Minibinder changes against a Rhodobacterales response regulator

The target is a response regulator receiver domain-containing protein from Rhodobacterales.

Target sequence: MKALIVEDDPHLSFTWKETLEDTGFECFCVSSTKEATACALRARYDLYVLDLFVEDGNTVSLSDWIAIRHPGASILMVTGSGMFAQGDHTQVASGVSWLLRKPINVSDLAAVAEYLAGRSGREVSQHPA

Starting minibinder: QAERFMKLIEKLAKEFGYGSEEIKKFVRAQIERIERFYEEYKKGGLSKKEFEKWFEFYQNSAERLFENLKELAQ

A model of the two together, with the target as the first chain:
Amino acid sequence: MKALIVEDDPHLSFTWKETLEDTGFECFCVSSTKEATACALRARYDLYVLDLFVEDGNTVSLSDWIAIRHPGASILMVTGSGMFAQGDHTQVASGVSWLLRKPINVSDLAAVAEYLAGRSGREVSQHPA
Amino acid sequence: QAERFMKLIEKLAKEFGYGSEEIKKFVRAQIERIERFYEEYKKGGLSKKEFEKWFEFYQNSAERLFENLKELAQ
Repeated sequence: MKALIVEDDPHLSFTWKETLEDTGFECFCVSSTKEATACALRARYDLYVLDLFVEDGNTVSLSDWIAIRHPGASILMVTGSGMFAQGDHTQVASGVSWLLRKPINVSDLAAVAEYLAGRSGREVSQHPA
Repeated sequence: QAERFMKLIEKLAKEFGYGSEEIKKFVRAQIERIERFYEEYKKGGLSKKEFEKWFEFYQNSAERLFENLKELAQ
């Protein structure tokens, strides 16, 4: 399974990449909405991990577009404190599968990613944790 | 401000070929979001400051996406 990580903080990007690789994803990291748009045009990823704010703006419209272009993909949005109510990802964008608030607990990141990957393969196994 | 944003979105959609299903769906989603936020403002569910903050937030995001798509299409 492939994941695209959109995060301009290299320490967070590395931590998220390591965490998701341990979960079984092949991870690709970019730091801008422009780079992320280019990646989503050229390839399909099973999981998109989007920091809400990156160096060239916010990722809300990018997430809307990804959901339309790649309707089978899962979108995990990550946001700083105080912007959105917990679990209210429908206010951010209708295509966002899950919202996590910074600071990210790496075990929560791994658990959510694994859950979202299980949704992709749910017709194969019905062992919800 | 909302009317200018909708005109910008419609103009950009025409530039990319308004018949594209992906662009049409995206434009529709943006219009529905702005209409929902405007209704909440009219009902008093959002302050004027909150509405303007969310409008600017979404406007900036949509403009960035279209600029990126336009540049990458070349």

All structures and outcomes here are computed predictions, not measurements, and real binding may differ.

Round 1 changes binder arginine 33 to leucine, tryptophan 54 to tyrosine, phenylalanine 57 to tyrosine and leucine 65 to lysine. Set against the starting design, which is the first parent, the variant has far inferior predicted binding. It cannot be placed reliably on the target, so only the old contacts offer clues. In the parent, Arg33 on helix 2 forms a salt bridge with target Asp64. On helix 3, Trp54 and Phe57 cover target Met83 and Phe84, while Leu65 lies against target Ser61, Leu62 and Trp65. Losing the charge pair or bringing polar groups onto these largely nonpolar surfaces could be costly, but the effects cannot be separated. The parent stays.

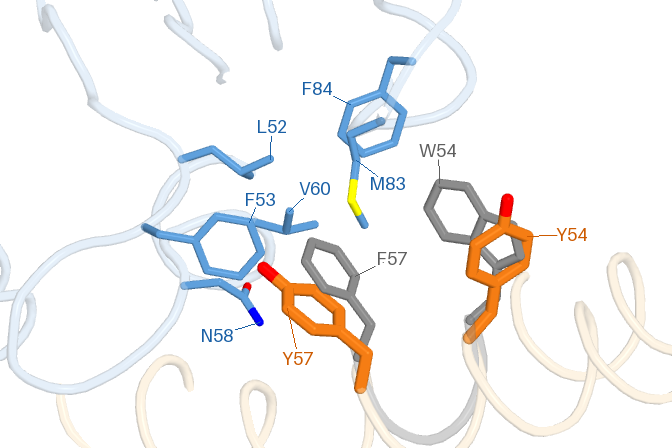
Binder phenylalanine 57 to tyrosine and tryptophan 54 to tyrosine, overlaid on the parent's pose, with old side chains gray, new ones orange and target residues, including Phe53, Met83 and Phe84, blue. These views use one predicted model apiece and draw its polar contacts as dashes; the text follows the consensus of the predictions, so the two can differ.

Round 2 changes binder leucine 65 to glutamine. Against the parent, this is predicted to make a better binder. Gln65 keeps the leucine's contacts with target Ser61, Leu62 and Trp65 and adds a hydrogen bond to target Thr37. Nearby, binder Gln30 gains a hydrogen bond to target Ser61, and binder Leu69 loses touch with target Thr37. Glutamine probably suits this mixed surface because its methylene groups can still pack while its neutral amide pairs with the threonine. The Gln65 design becomes the parent.

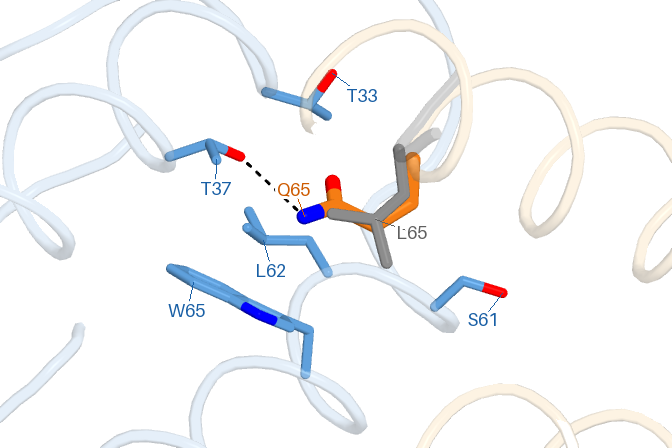
Binder leucine 65 to glutamine, with target Thr37, Ser61, Leu62 and Trp65.

Round 3 changes binder phenylalanine 26 to methionine, arginine 36 to aspartate, leucine 69 to glutamine and leucine 72 to methionine. The set likely disfavors complex formation strongly. No dependable bound arrangement emerges. In the parent, Phe26 and Leu69 both touch target Trp65, Arg36 hydrogen bonds to the backbone of target Gln91, and Leu72 rests on the target helix running from Lys34 to Leu41. Aspartate cannot donate hydrogen bonds as arginine does, and the other changes may loosen the nonpolar packing, though none is tested alone here. All are dropped.

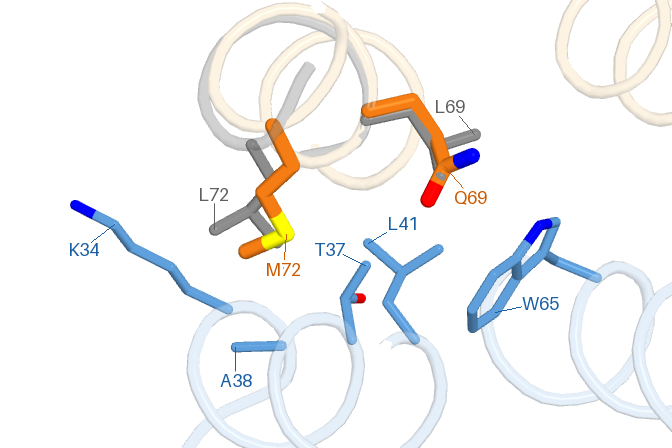
Binder leucine 72 to methionine and leucine 69 to glutamine, with target Thr37, Ala38, Leu41 and Trp65.

Round 4 looks at binder glutamate 50 to glutamine, and the predicted binding verdict is neutral. Neither side chain at this helix 3 position makes a lasting contact with the target, which probably explains why removing the charge matters little. Binder Glu22 loses its contact with target Ile68 at no evident cost. The parent keeps Glu50.

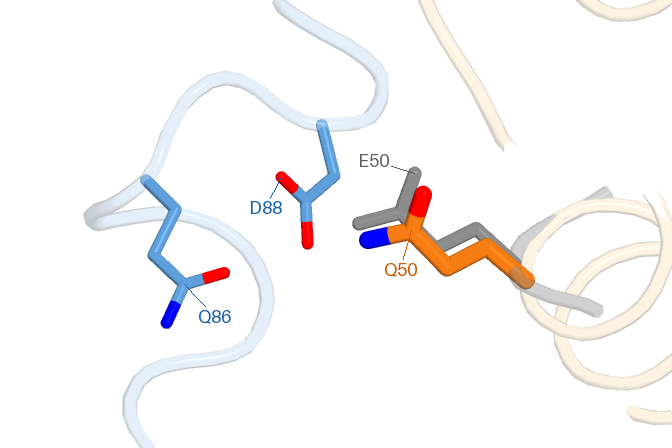
Binder glutamate 50 to glutamine, with target Gln86 and Asp88.

Round 5 sets the binder's leucine 72 to lysine variant against the parent, and its computed binding is far inferior. Leu72, near the end of helix 3, fits against target Lys34, Thr37, Ala38 and Leu41, whereas lysine reaches only Leu41. Binder Glu22 also stops packing against target Arg69, and binder Ser61 loses its hydrogen bond to the backbone of target Val60. The patch seems to need a compact nonpolar side chain, and a positive charge may also be unwelcome beside target Lys34. Leu72 stays.

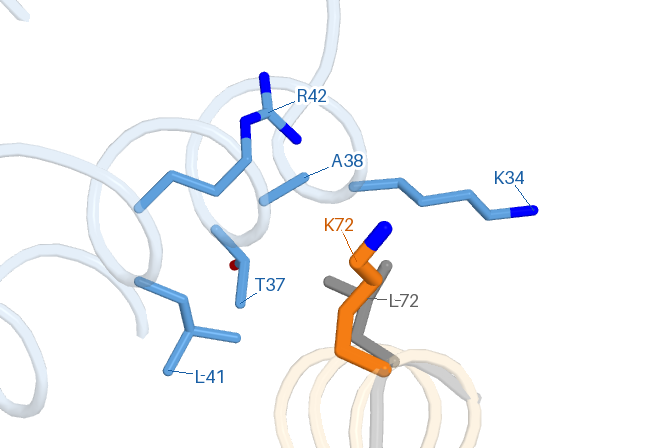
Binder leucine 72 to lysine, with target Lys34, Thr37, Ala38, Leu41 and Arg42.

Round 6 changes binder leucine 69 to phenylalanine, which is predicted to leave binding about where the parent has it. On helix 3, Leu69 touches only target Trp65, and the larger ring extends to target Thr37 as well. Meanwhile binder Gln65 loses its contact with target Trp65, so packing may simply be redistributed between neighbors. The change is not adopted in this round.

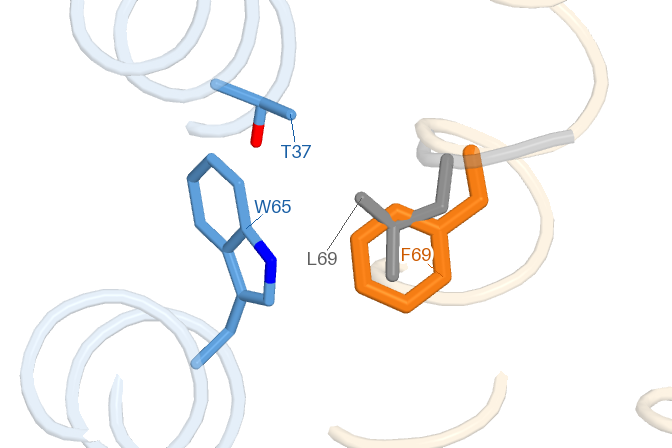
Binder leucine 69 to phenylalanine, with target Thr37 and Trp65.

In round 7, binder phenylalanine 26 to leucine likely leaves complex formation unaffected. From helix 2, Phe26 lies across target Ser61, Asp64 and Trp65. Leucine trades the Ser61 contact for target Ile68, and binder Arg33 picks up target Val60. An aromatic ring appears dispensable here when another hydrophobic side chain covers the target helix. The parent is unchanged.

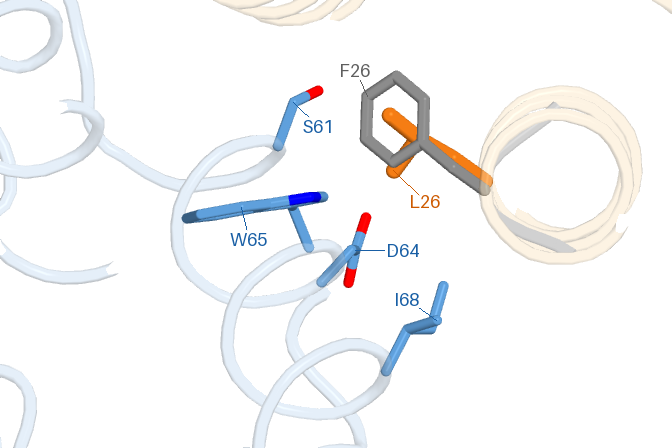
Binder phenylalanine 26 to leucine, with target Ser61, Asp64, Trp65 and Ile68.

Round 8 examines binder phenylalanine 26 to tyrosine, and the modelled verdict on binding is neutral. Tyr26 still meets target Ser61 and Trp65 but no longer Asp64, and binder Glu22 slips off target Ile68. The added hydroxyl finds no steady hydrogen bond to the target. Phenylalanine, leucine and tyrosine all reach target Trp65, which may be this position's main job. Phe26 is kept.

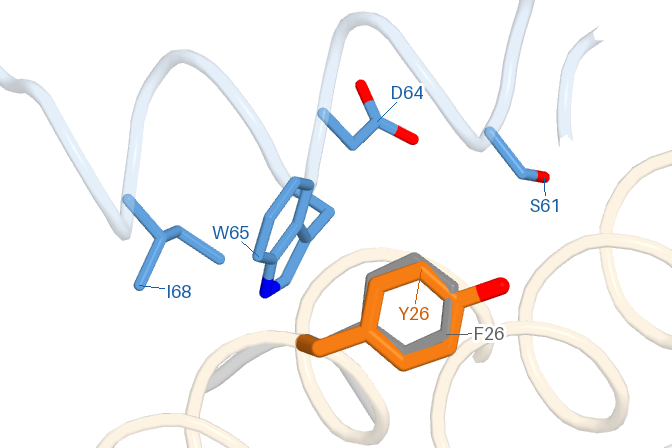
Binder phenylalanine 26 to tyrosine, with target Ser61, Asp64, Trp65 and Ile68.

Round 9 compares the binder's lysine 25 to isoleucine variant with the parent, and predicted binding is indistinguishable. Either side chain on helix 2 leans on target Ile68, and in the variant binder Phe26 touches it too. The hydrocarbon stretch of lysine probably already supplies what this contact needs, leaving little for a more hydrophobic residue to add. Lys25 stays.

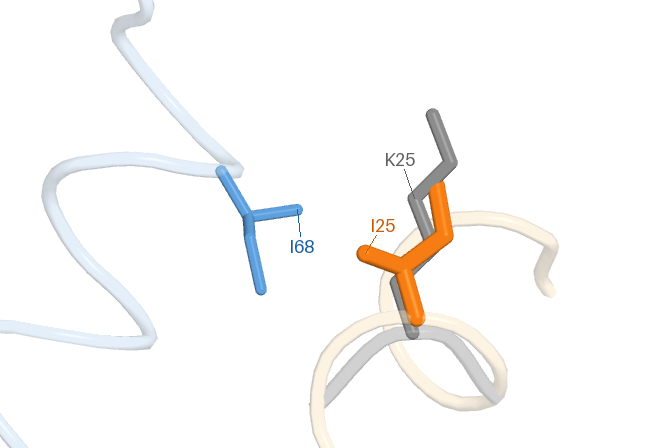
Binder lysine 25 to isoleucine, with target Ile68.

Round 10 changes binder phenylalanine 26 to tyrosine, tryptophan 54 to tyrosine, asparagine 68 to glutamine and leucine 69 to valine. Against the parent, the result is predicted to be a much poorer binder. Its position on the target is uncertain. The parent's Asn68 hydrogen bonds to target Thr33 and sits against Lys34 and Thr37, a fit that a longer amide might spoil. Smaller residues at binder positions 54 and 69 might cover less of target Met83, Phe84 and Trp65. Tyr26 is tolerated alone, which points to the other changes or to the combination. None is carried forward.

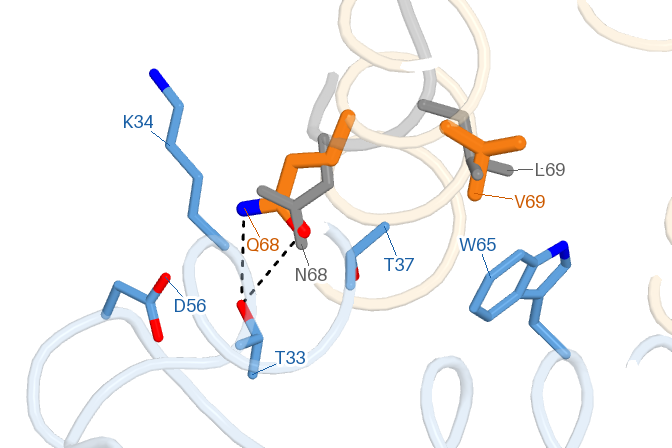
Binder asparagine 68 to glutamine and leucine 69 to valine, with target Thr33, Lys34, Thr37 and Trp65.

In round 11, binder arginine 33 to histidine likely has little effect on complex formation. The salt bridge to target Asp64 gives way to a hydrogen bond, and the ring settles against target Val60, Asp64 and Ala93. Binder Ala29 gains contact with target Asp64, while binder Glu22 loses packing with target Arg69. The new hydrogen bond and packing plausibly make up for the lost charge pair. The parent retains Arg33.

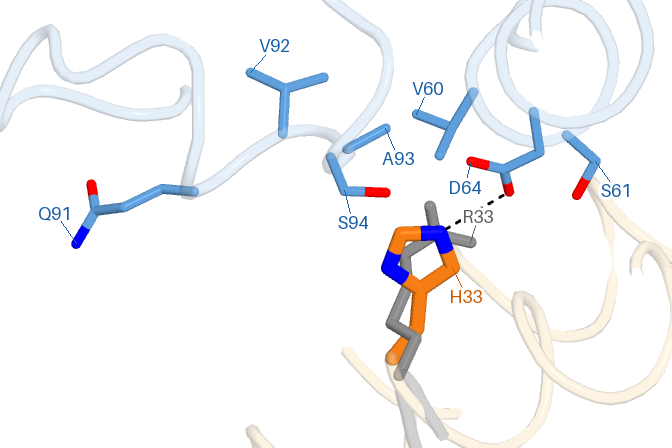
Binder arginine 33 to histidine, with target Val60, Asp64, Val92 and Ala93.

Round 12 looks at binder leucine 69 to arginine, and the predicted binding verdict is strongly unfavorable. Leucine lies against target Trp65, but the variant gives no trustworthy complex from which to read new contacts. Since phenylalanine is tolerated here, charge is a likelier problem than bulk alone. Arginine is costly to remove from water, and the target's own Arg69 nearby could repel it. The change is discarded.

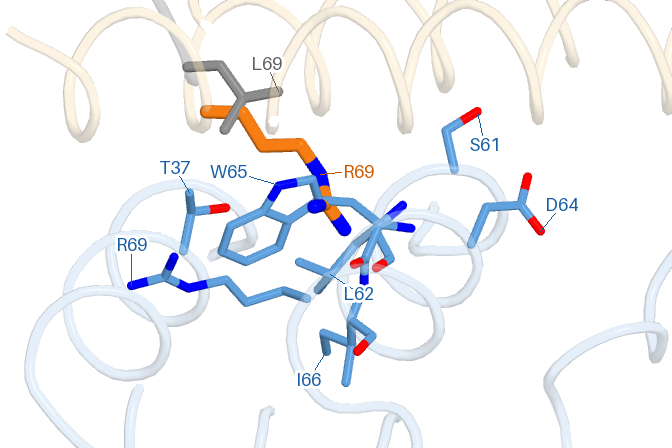
Binder leucine 69 to arginine, overlaid on the parent's pose, with target Thr37, Leu62, Trp65 and Arg69.

Round 13 sets the binder's glutamate 71 to methionine variant against the parent, and computed binding is much the same. Glu71 on helix 3 both touches target Lys34 and forms a salt bridge with it. Methionine keeps only the packing, while binder Arg64 gains a hydrogen bond to the backbone of target Asp56. The salt bridge may be worth little, or the new bond may offset its loss. Glu71 stays.

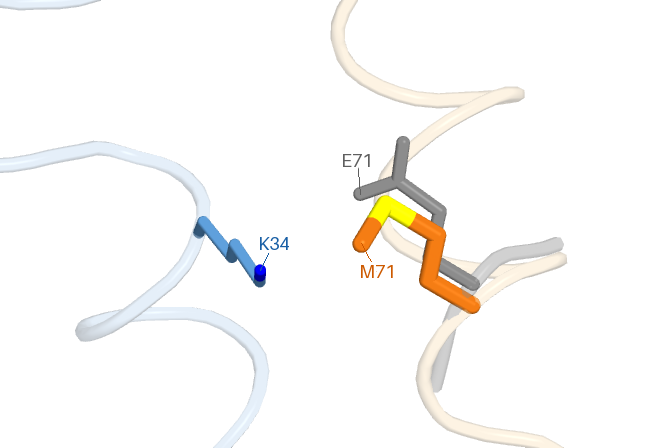
Binder glutamate 71 to methionine, with target Lys34.

Round 14 changes binder alanine 29 to lysine, phenylalanine 37 to leucine, lysine 43 to serine and leucine 69 to phenylalanine. Together they are predicted to make a better binder than the parent. On helix 2, Ala29 has no lasting target contact, but the longer lysine runs along target Asp64 and hydrogen bonds to target Ser94 in a loop. On the same binder helix, Phe37 only grazes target Asp88, and Leu37, Lys43 and Ser43 have no stable hold on the target.

As in round 6, binder Phe69 spans target Thr37 and Trp65 while binder Gln65 lets go of that tryptophan. Because Phe69 alone is neutral, Lys29 is a plausible source of the gain, bringing a positive side chain beside an acidic one. It is not isolated, however, so the credit belongs to the set. All four changes enter the new parent, alongside Gln65.

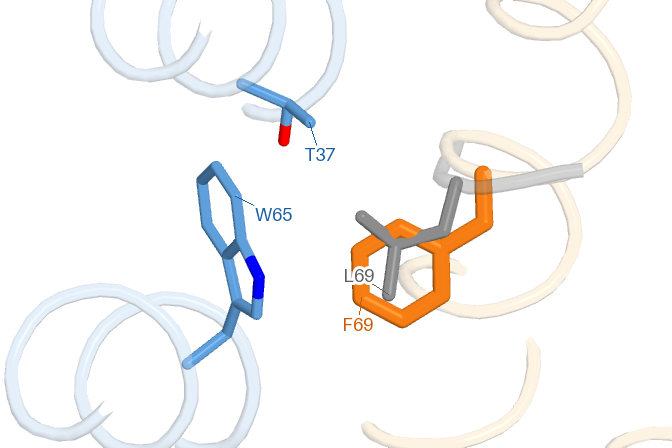
Binder leucine 69 to phenylalanine, shown beside target Thr37 and Trp65.

Round 15 changes binder lysine 11 to glutamine, alanine 13 to leucine, lysine 25 to glutamine and glycine 45 to lysine. These likely leave complex formation unaffected. Positions 11 and 13 on helix 1 and position 45 in a loop do not engage the target before or after. Gln25 rests on target Ile68 as lysine and isoleucine do, again suggesting an undemanding contact. The parent stands.

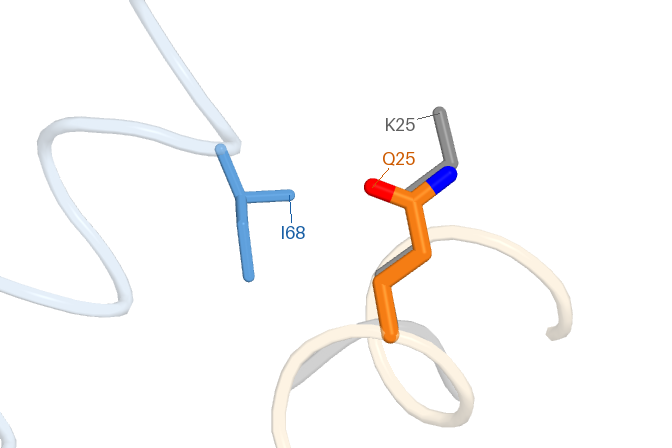
Binder lysine 25 to glutamine, with target Ile68.

Round 16 examines binder phenylalanine 57 to leucine, and the computed binding verdict is neutral. Phe57 nestles among target Leu52, Phe53, Asn58, Val60, Met83 and Phe84. Leucine keeps Phe53, Asn58 and Val60, along with the hydrogen bond from its own backbone to Asn58. The contacts do not fully explain why the lost packing costs so little, though binder Trp54 still covers target Met83 and Phe84. Phe57 is kept.

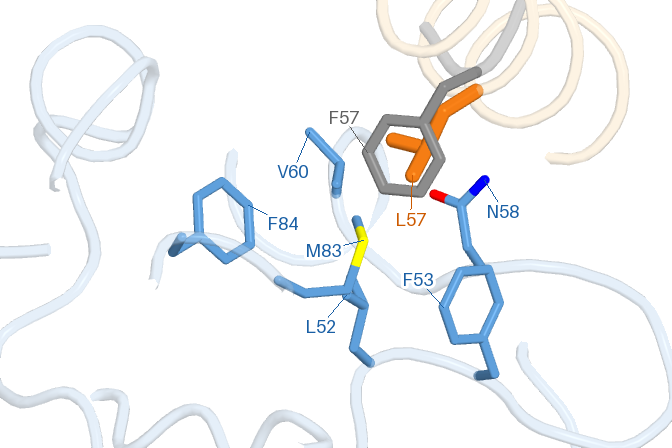
Binder phenylalanine 57 to leucine, with target Leu52, Phe53, Asn58, Val60, Met83 and Phe84.

Round 17 changes binder glutamate 22 to serine, lysine 29 to arginine, tyrosine 58 to arginine and serine 61 to leucine. Set against the parent, the variant has far inferior predicted binding, with no well-defined placement on the target. In the parent, binder Ser61 on helix 3 hydrogen bonds to the backbone of target Asn58, Val60 and Ser61, and to the side chains of target Asn58 and Ser61. Leucine lacks the hydroxyl and probably crowds this site. The set also removes binder Glu22, which pairs with target Arg69 and hydrogen bonds to Trp65, puts a charge where binder Tyr58 meets target Val60, and replaces the lysine that reaches target Ser94. Any of these could contribute, and the parent stays.

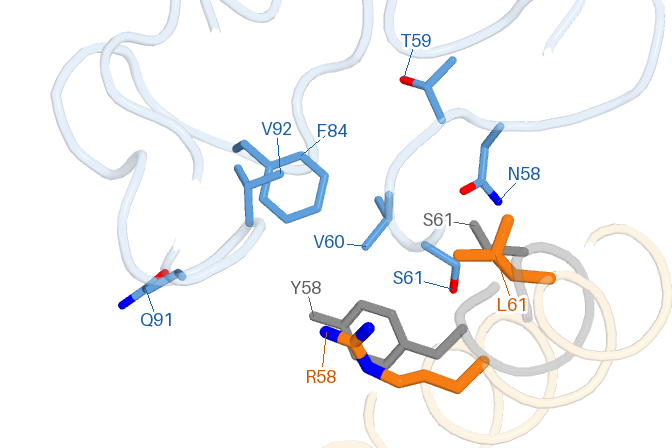
Binder serine 61 to leucine and tyrosine 58 to arginine, overlaid on the parent's pose, with target Asn58, Val60, Ser61 and Gln91.

Round 18 changes binder glutamate 40 to serine, which is predicted to leave the binder about as good as the parent. Neither residue at this helix 2 position holds a contact with the target, so there is apparently little to gain or lose. The change is not kept.

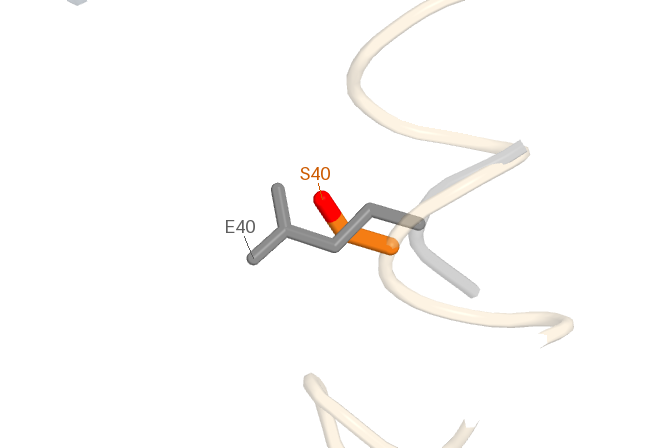
Binder glutamate 40 to serine, with no target residue near enough to draw.

The best design overall comes from round 14, and its predicted binding is far better than that of the start. It carries leucine 65 to glutamine, alanine 29 to lysine, phenylalanine 37 to leucine, lysine 43 to serine and leucine 69 to phenylalanine. Its interface, formed by helices 2 and 3, is modelled with confidence.

Final sequence: QAERFMKLIEKLAKEFGYGSEEIKKFVRKQIERIERLYEEYKSGGLSKKEFEKWFEFYQNSAERQFENFKELAQ

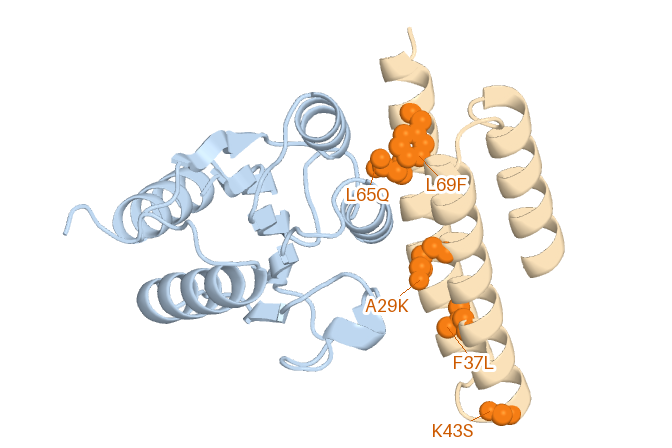
The whole final complex, with the target pale blue, the binder pale orange and side chains that differ from the start as orange spheres.

The predictions favor a binder that combines nonpolar packing with well-placed neutral polar groups along helix 3. The clearest preferences are leucine at 72 against target Thr37, Ala38 and Leu41, leucine or phenylalanine at 69 against target Trp65, and glutamine at 65 to hydrogen bond with target Thr37. The modelled interface also uses small polar residues, binder Ser61 and Asn68, at target Asn58 and Thr33 respectively, and binder Trp54 and Tyr58 over target Met83, Phe84 and Val60. Those positions change only in groups, so their individual importance is inferred. Binder position 57 accepts phenylalanine or leucine.

On helix 2, the predictions favor a sizeable hydrophobic or aromatic residue at 26 against target Trp65, and hydrogen bond donors around target Asp64, namely binder Gln30 and arginine or histidine at 33. Binder Lys29 may help by reaching target Ser94, and binder Glu22 complements target Arg69. Binder positions 25 and 71 tolerate the replacements tried, and changes at 40 and 50 bring no predicted gain. What the predictions most clearly argue against is a positive charge at binder position 69 or 72, or disturbing several of the main contacts at once.